# Fitting a minibinder to tRNA dimethylallyltransferase

Arginine and lysine crowd this site on tRNA dimethylallyltransferase from Bacteroidota, mixed with aromatic and aliphatic side chains. A binder has to cover that surface while paying the cost of taking charged groups out of water.

Target sequence: MNVSQNKTAIIICGPTAVGKTAVAIQIAKHLGTEIISADSRQCFKELNIGVARPTEKELQTVPHHFMASHSVNEEVTAVGFEQYALEKIEFLFKKNNVVVLVGGTGLYIKAFEDGLDLIPEINVNIRREIVTNYENLGINWLQQELREKDPVFFKEGEIQNPQRMMRALEVINATGQSILSFRKGKKANRDFKIIKIGLELPKEILHLRIQERVDKMMEQGLLDEVKNMIPYRKRNALQTVGYAELFDYLEGKTELKLAVELIKTHTRQYAKRQMTWFKKDKNIQWFGPNELNAMLTYVKPIL

Starting minibinder, 69 residues: DRKVRAFAEFLRSEGHDGVADELEKGPGKAVFESLESEEEWAAFTFEISEELGIPFEKVKKFLEDLRNS

The predicted pose of the binder on its target:
């Protein structure tokens, strides 16, 4: 009997400010389990107010993983998140048959659910040589090289697209394996079930929540937090909404009032991109954040 | 349409073939096609750079050139 198939991950997704944290805690508490955060900003130890990290009280209610777990000095990517989350959930499944994963970073959730087809880093000298040969010898050289070195790609691939042919040639030259073997197109096999819940609100209500959240961040000391992060302002983690606008203010590029309004505008735009991403997934069951009982009724029979 | 395919090819050249598929044919296409303002494009550029670990200036230059093509 496959014990892993009795395990379930409940994914709770949705835009910023929709109430994902509170819902995730309520569900995890009801089910007696823990939370993995799929958020590309809340994972950083140094960022608190501007990333709307759950309150200390919320964090004490249910254990959260991938929350304040990395430094802004580290690179954190979708592939890194996938590895972390799969290791963490395997550990958590030893204690619980269900685990909650909550977040708004669509690519992180995609990486966790399906995996990403990441081709190994290719030596730049290989790429440079191929580009030089193509520029000197033209598309016929590319086609002949692929006919010899990757005949499956030559037969089945796009042999009229030089960029795709050069990419295929890079991969076979660097790895000895056809690019098609990396793209066999299979979503990763997760040995646990996945249930996806999406949270949404009417646009006008979400926008009011965003406005109130930003005003509260300023009252809570966001500007002081950003000042403390000046030594790190060039780090990727600091180039995000809430920090970038206040760095511009501190450099004299804008007035504070404008910087705060830009944070609100950029947060609304981010929420729109999140909804656009998630709404394309037909496997997400949508609820309002106040529909806890409906959400529990939906998930429990599948568990 | 042509711009989505060009960006997907850029991502493939950076080693992100699975993400390129999502941006060409999946939910990423819908996000890409929804971008309107300069601010939205700038934020998208940063999000791609951060989430994929591609240098920001590289993504920025490609997308600016693409939008002007």
């Amino acid at each position: 009997m496959n014990v892993s198939q009795n395990k379930t991950a409940i994914i709770i997704c949705g835009p910023t400010a929709v109430g994902k944290t509170a819902v995730a805690i309520q569900i995890a508490k009801h089910l007696g389990t823990e939370i993995i955060s799929a958020d590309s900003r809340q994972c950083f130890k140094e960022l608190n107010i501007g990333v709307a990290r759950p309150t200390e009280k919320e964090l004490q209610t249910v254990p959260h993983h991938f929350m304040a777990s990395h430094s802004v000095n580290e690179e954190v990517t979708a592939v890194g998140f996938e590895q972390y989350a799969l290791e963490k959930i395997e550990f958590l499944f030893k204690k619980n048959n269900v685990v909650v994963l909550v977040g708004g970073t669509g690519l992180y959730i995609k990486a966790f659910e399906d995996g990403l087809d990441l081709i190994p880093e290719i030596n730049v000298n290989i790429r440079r040589e191929i580009v030089t040969n193509y520029e000197n010898l033209g598309i016929n050289w590319l086609q002949q090289e692929l006919r010899e070195k990757d005949p499956v790609f030559f037969k089945e691939g796009e042999i009229q697209n030089p960029q795709r042919m050069m990419r295929a040639l890079e991969v076979i030259n660097a790895t000895g394996q056809s690019i098609l073997s990396f793209r066999k197109g299979k979503k990763a096999n997760r040995d646990f079930k996945i249930i996806k819940i999406g949270l949404e609100l009417p646009k006008e209500i979400l926008h009011l929540r965003i406005q109130e959240r930003v005003d509260k961040m300023m009252e809570q000391g966001l500007l002081d937090e950003v000042k403390n992060m000046i030594p790190y302002r060039k780090r990727n983690a600091l180039q995000t909404v809430g920090y970038a606008e206040l760095f511009d203010y501190l450099e004299g590029k804008t007035e504070l009032k404008l910087a705060v309004e830009l944070i609100k505008t950029h947060t609304r735009q981010y929420a729109k991109r999140q909804m656009t991403w998630f709404k394309k997934d037909k496997n997400i069951q949508w609820f309002g954040p106040n529909e806890l009982n409906a959400m529990l009724t939906y998930v429990k029979p599948i568990l | 349409d042509r711009k989505v395919r060009a960006f997907a090819e850029f991502l493939r050249s950076e080693g992100h073939d699975g993400v390129a598929d999502e941006l060409e044919k999946g939910p990423g296409k819908a996000v890409f096609e929804s971008l309107e303002s300069e601010e939205e494009w700038a934020a998208f550029t940063f999000e791609i750079s951060e989430e994929l670990g591609i240098p920001f200036e590289k993504v920025k230059k490609f997308l600016e050139d693409l939008r002007n093509s």

All structures and binding effects described here are computed rather than measured. Each variant makes one swap in the baseline, meaning the best design so far, and is compared with it.

## Charged contacts on helices 1 and 4

Aspartate in place of Glu9, on the binder's helix 1, is predicted to be severely damaging. The glutamate lies against target Arg164 and forms a salt bridge with it, whereas the variant cannot be placed on the target with confidence. Aspartate keeps the charge but is a carbon shorter and less suited to helices, so reach or helix stability may be the problem.

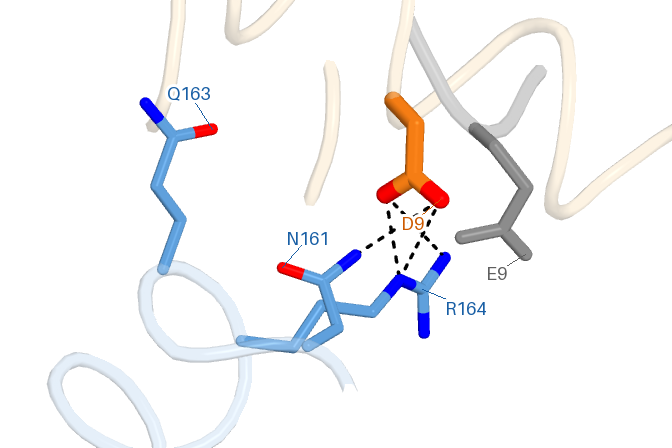
Aspartate (orange) in place of binder Glu9 (gray), with target Asn161, Gln163 and Arg164 in blue. Throughout, dashed lines are the polar contacts of just the one model drawn; a bond that most other predictions lack is treated as absent in the text.

With tyrosine in place of Glu40, on helix 4, the design is expected to be a much weaker binder. Glu40 rests on target Gln269 and pairs with Lys272, and no reliable complex emerges after the swap. A neutral ring cannot form that salt bridge, and its bulk may also fit poorly.

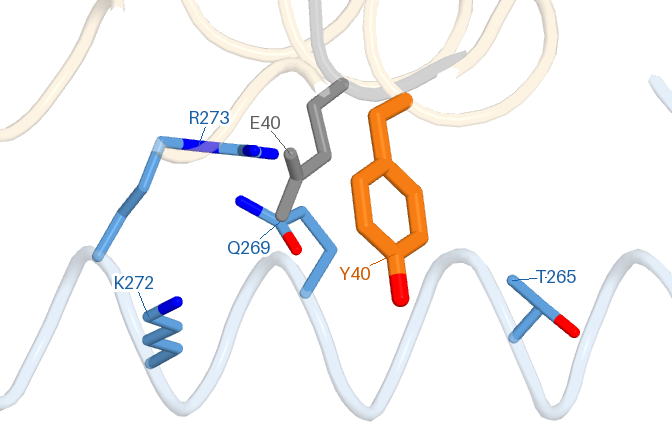
Tyrosine in place of binder Glu40, with target Gln269, Lys272 and Arg273.

## Helix 3 and the end of helix 4

Asparagine in place of Ser34, on helix 3, is predicted to be damaging. Serine only grazes target Lys272, and asparagine adds just a glancing contact with Thr276. Elsewhere, binder His16 loses its packing against target Leu118. Asparagine's poor fit to helical backbones could contribute, but the local contacts explain little.

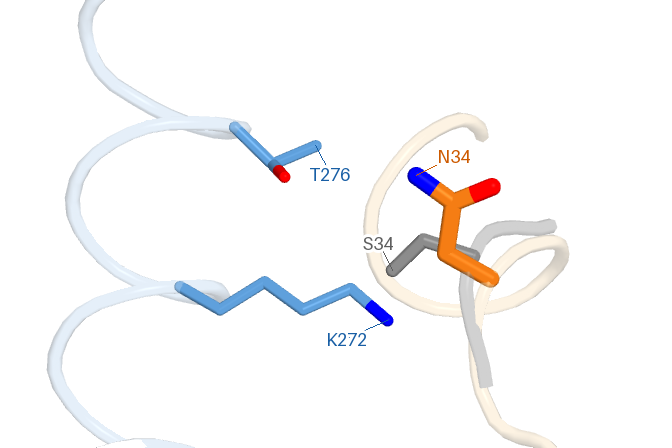
Asparagine in place of binder Ser34, with target Lys272 and Thr276.

A much weaker binder is expected from isoleucine in place of Leu52, on helix 4. Leucine sits against target Leu107, while isoleucine merely brushes Asn236. Binder Glu51 picks up packing against Leu107, but binder His16 leaves target Leu118 and binder Glu40 loses its bridge to target Lys272. Branching nearer the backbone may shift how the helix sits, even at the same size and similar hydrophobicity.

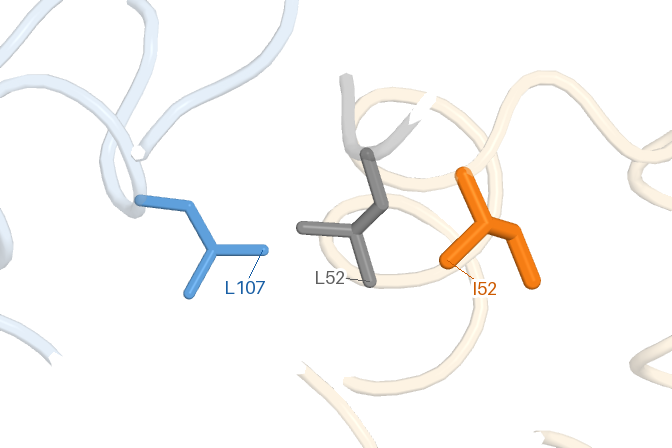
Isoleucine in place of binder Leu52, with target Leu107.

Next door, arginine in place of Glu51 is predicted to be highly damaging. Glu51 makes a backbone-to-backbone hydrogen bond with target Ala78, and the variant has no dependable binding geometry. Arginine has the same backbone groups, so its length or reversed charge is the likelier cause.

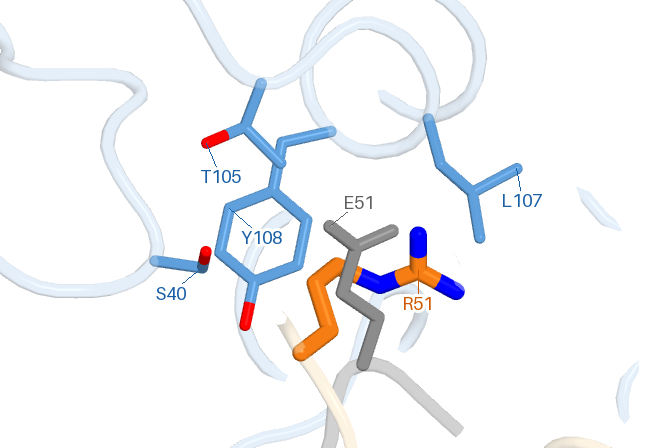
Arginine in place of binder Glu51, with target Ser40, Thr105, Leu107 and Tyr108.

## Helix 1 and the loop before helix 4

Histidine in place of Arg12, on helix 1, is expected to give a far weaker binder. Arg12 makes a backbone hydrogen bond to target Arg167 but sits near the like charges of Arg164 and Arg183. Mostly neutral histidine should ease that repulsion, yet the variant finds no convincing placement. Its rigid ring may suit the space poorly.

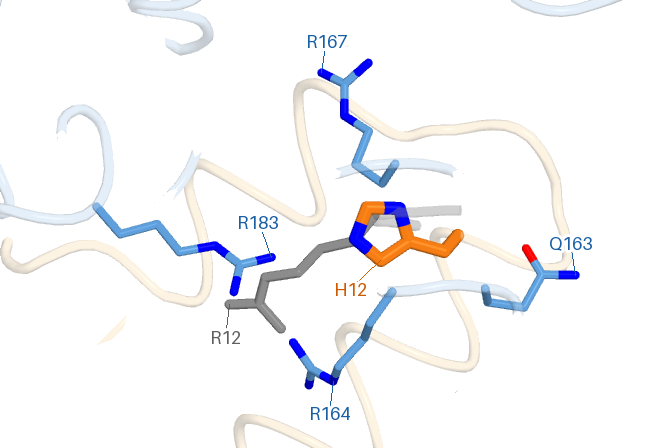
Histidine in place of binder Arg12, with target Arg164, Arg167 and Arg183.

In the loop, methionine in place of Glu36 is predicted to be very damaging. Neither residue holds a steady target contact, though binder His16 again loses target Leu118. The contacts do not account for so large an effect, but losing negative charge near a basic surface is one possibility. The starting design remains the baseline.

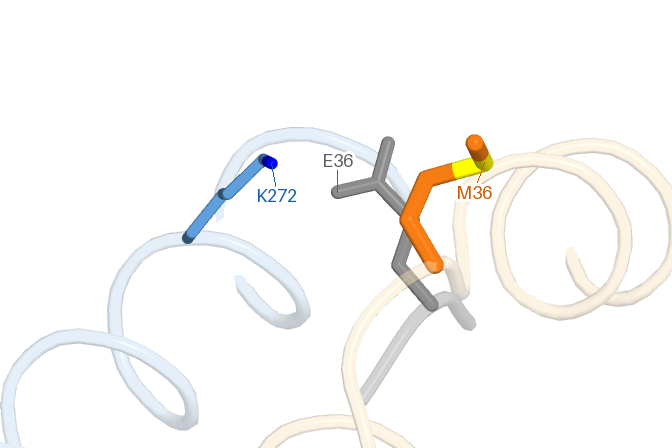
Methionine in place of binder Glu36, with target Lys272.

## Along helices 4 and 5

Serine in place of Glu50, on helix 4, is predicted to be advantageous. The glutamate skims target Ser40, Phe44, Val76, Thr77, Asn236 and Ala237, while serine lightly touches only Val76 and Thr77. The swap plausibly avoids confining a carboxylate where it has no positive partner. Ser50 joins the baseline.

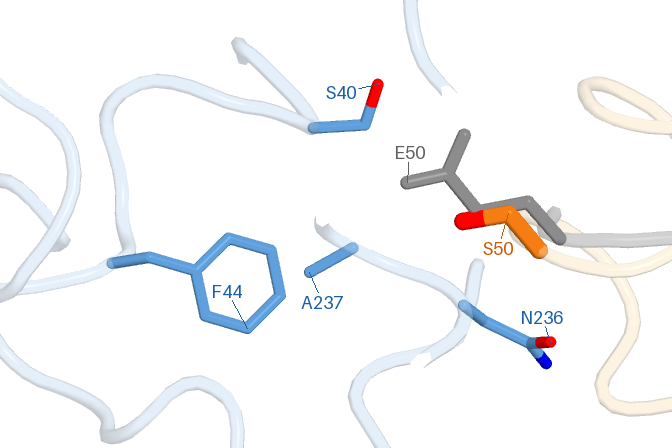
Serine in place of binder Glu50, with target Ser40, Phe44, Asn236 and Ala237.

On the same helix, leucine in place of Glu40 is expected to make a much weaker binder. Leucine keeps the packing against target Gln269 but loses the salt bridge to Lys272. Together with the tyrosine variant, this suggests that packing cannot substitute for negative charge here.

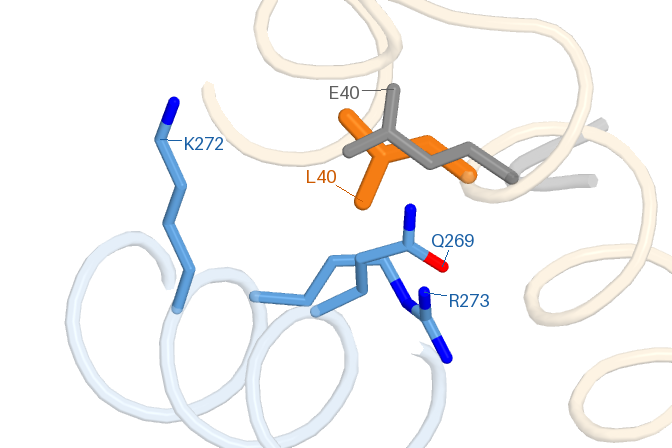
Leucine in place of binder Glu40, with target Gln269, Lys272 and Arg273.

Histidine in place of Phe56, on helix 5, is predicted to be tolerated, with essentially no change. Either ring makes only marginal contact with target Asn236, so little seems to be at stake. The baseline keeps phenylalanine.

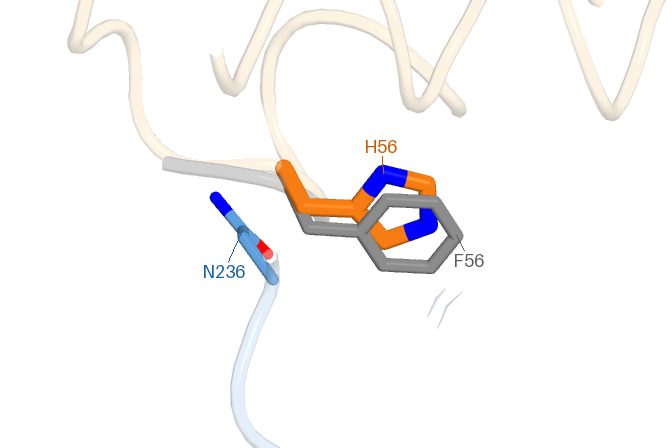
Histidine in place of binder Phe56, with target Asn236.

## Around target Trp277 and His266

Glutamine in place of Val31, on helix 3, is predicted to be damaging. Valine nestles against target Arg273, Thr276 and Trp277. Glutamine keeps Arg273 and hydrogen-bonds to its backbone but gives up the others, while binder Arg12 gains packing against target Arg164. The new bond apparently fails to repay the lost nonpolar contact.

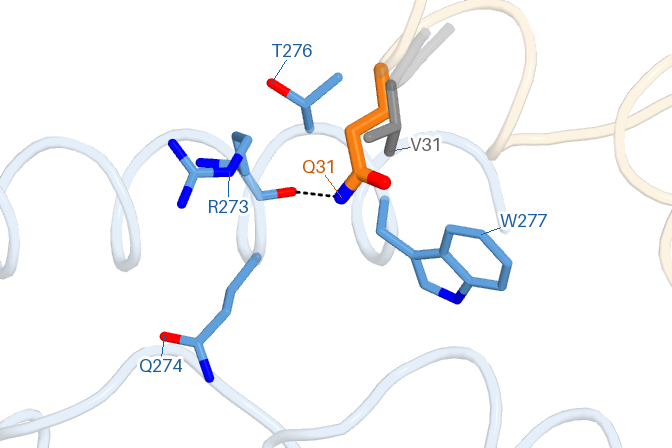
Glutamine in place of binder Val31, with target Arg273, Thr276 and Trp277.

The variant with phenylalanine in place of Glu22, on helix 2, is expected to be a weaker binder. Glutamate both lies along target Lys110 and pairs with its charge. Phenylalanine retains the packing and adds target Trp277, but the lost salt bridge seems to be worth more.

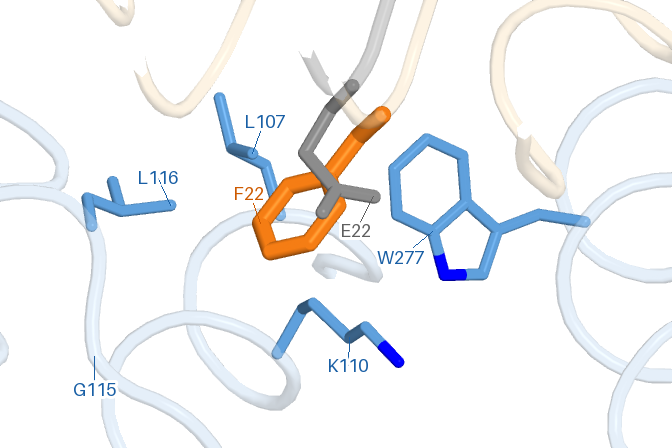
Phenylalanine in place of binder Glu22, with target Leu107, Lys110 and Trp277.

Valine in place of Glu39, on helix 4, is predicted to be damaging. Both residues rest against target His266, but salt bridges disappear between binder Asp17 and target Arg183 and between binder Glu40 and target Lys272. An uncharged, β-branched residue may subtly reseat the binder. Ser50 is still the only swap carried forward.

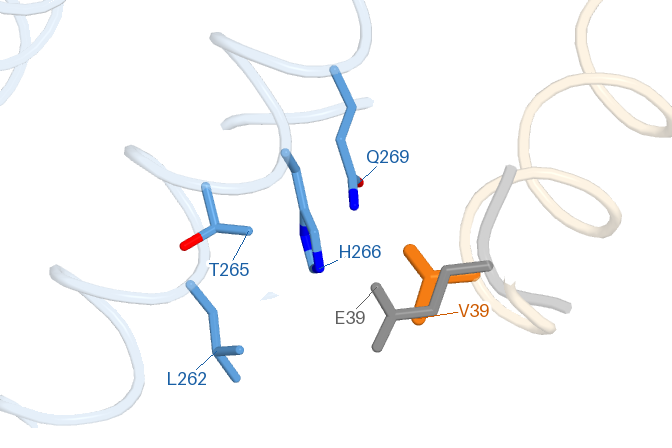
Valine in place of binder Glu39, with target Leu262, Thr265, His266 and Gln269.

## The arginine cluster and the Ala78 contact

With serine in place of Arg12, on helix 1, the design is expected to be a stronger binder. The positive charge near target Arg164 and Arg183 goes, as does the backbone bond to Arg167, and serine only brushes Arg167 and Arg183. Binder Arg5 gains a salt bridge with target Glu158, and binder Ser34 gains a backbone hydrogen bond to target Lys272. Binder Glu9 trades its bridge with target Arg164 for a hydrogen bond to Asn161.

Histidine also largely removes the charge, so the benefit probably depends on relieving repulsion with a small side chain. Ser12 enters the baseline.

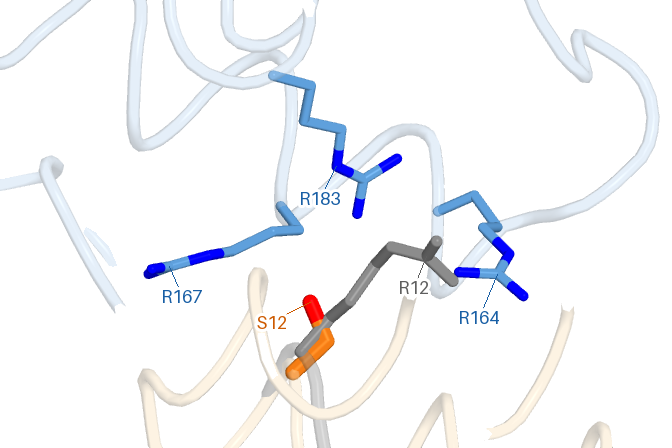
Serine in place of binder Arg12, with target Arg164, Arg167 and Arg183.

Aspartate in place of Glu51, on helix 4, is predicted to be tolerated, leaving binding about level. In this baseline, Glu51 bonds to the backbone of target Ala78 and also lies against Thr105, Leu107 and Tyr108. Aspartate keeps only the backbone bond.

Elsewhere, binder Gly18 gains a backbone bond with target Leu116, and binder Glu22 gains packing against target Trp277. Binder Ser34 loses its bond to target Lys272, and binder Leu35 and Phe44 come away from target Arg273. These changes may roughly cancel, and Glu51 stays.

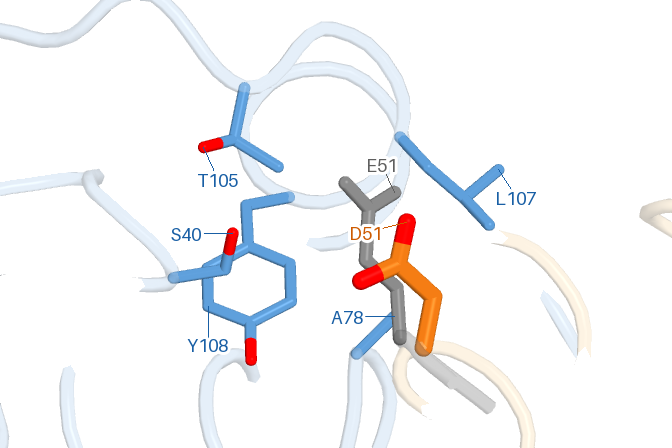
Aspartate in place of binder Glu51, with target Ala78, Thr105, Leu107 and Tyr108.

## The whole interface

The best design carries serine in place of both Arg12 and Glu50, and is expected to be a much stronger binder than the start, with a confidently modelled interface.

Final sequence: DRKVRAFAEFLSSEGHDGVADELEKGPGKAVFESLESEEEWAAFTFEISSELGIPFEKVKKFLEDLRNS

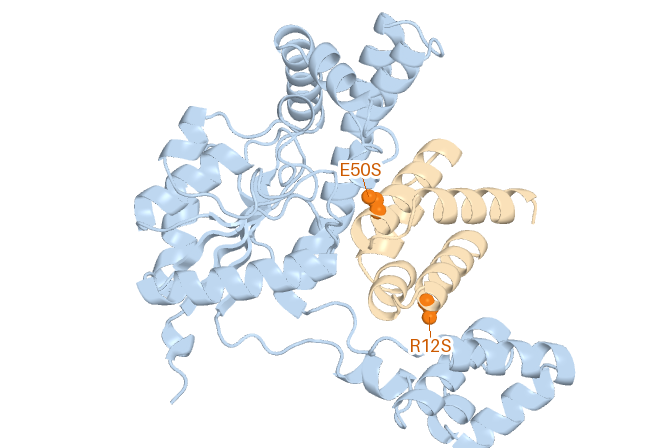
The final complex, with the target pale blue, the binder pale orange and the changed side chains, Ser12 and Ser50, as orange spheres.

The predictions favor acidic side chains facing this target's positive charges. Binder Asp17 pairs with target Arg167 and Arg183, and likewise Asp21 with Arg183, Glu22 with Lys110, Glu24 with Arg164, Glu36 with Lys272 and Glu47 with Arg273. Of these, only Glu22 and Glu36 are probed by swaps. Glutamate is also preferred over the alternatives tried at binder positions 9, 39 and 40, although none forms a salt bridge in the final model. Position 51, whose backbone bonds to target Ala78, accepts either acid.

For nonpolar packing, the predictions favor binder Val31 against target Arg273, Thr276 and Trp277, and binder Leu52 alongside Val19 against target Leu107. Small, neutral serine suits binder positions 12 and 50, where the original charges face repulsion or lack a partner.

They disfavor trading paired acids for hydrophobic residues, shortening binder Glu9 or moving the branch of Leu52. The same goes for histidine at binder position 12, glutamine at 31, asparagine at 34 and arginine at 51.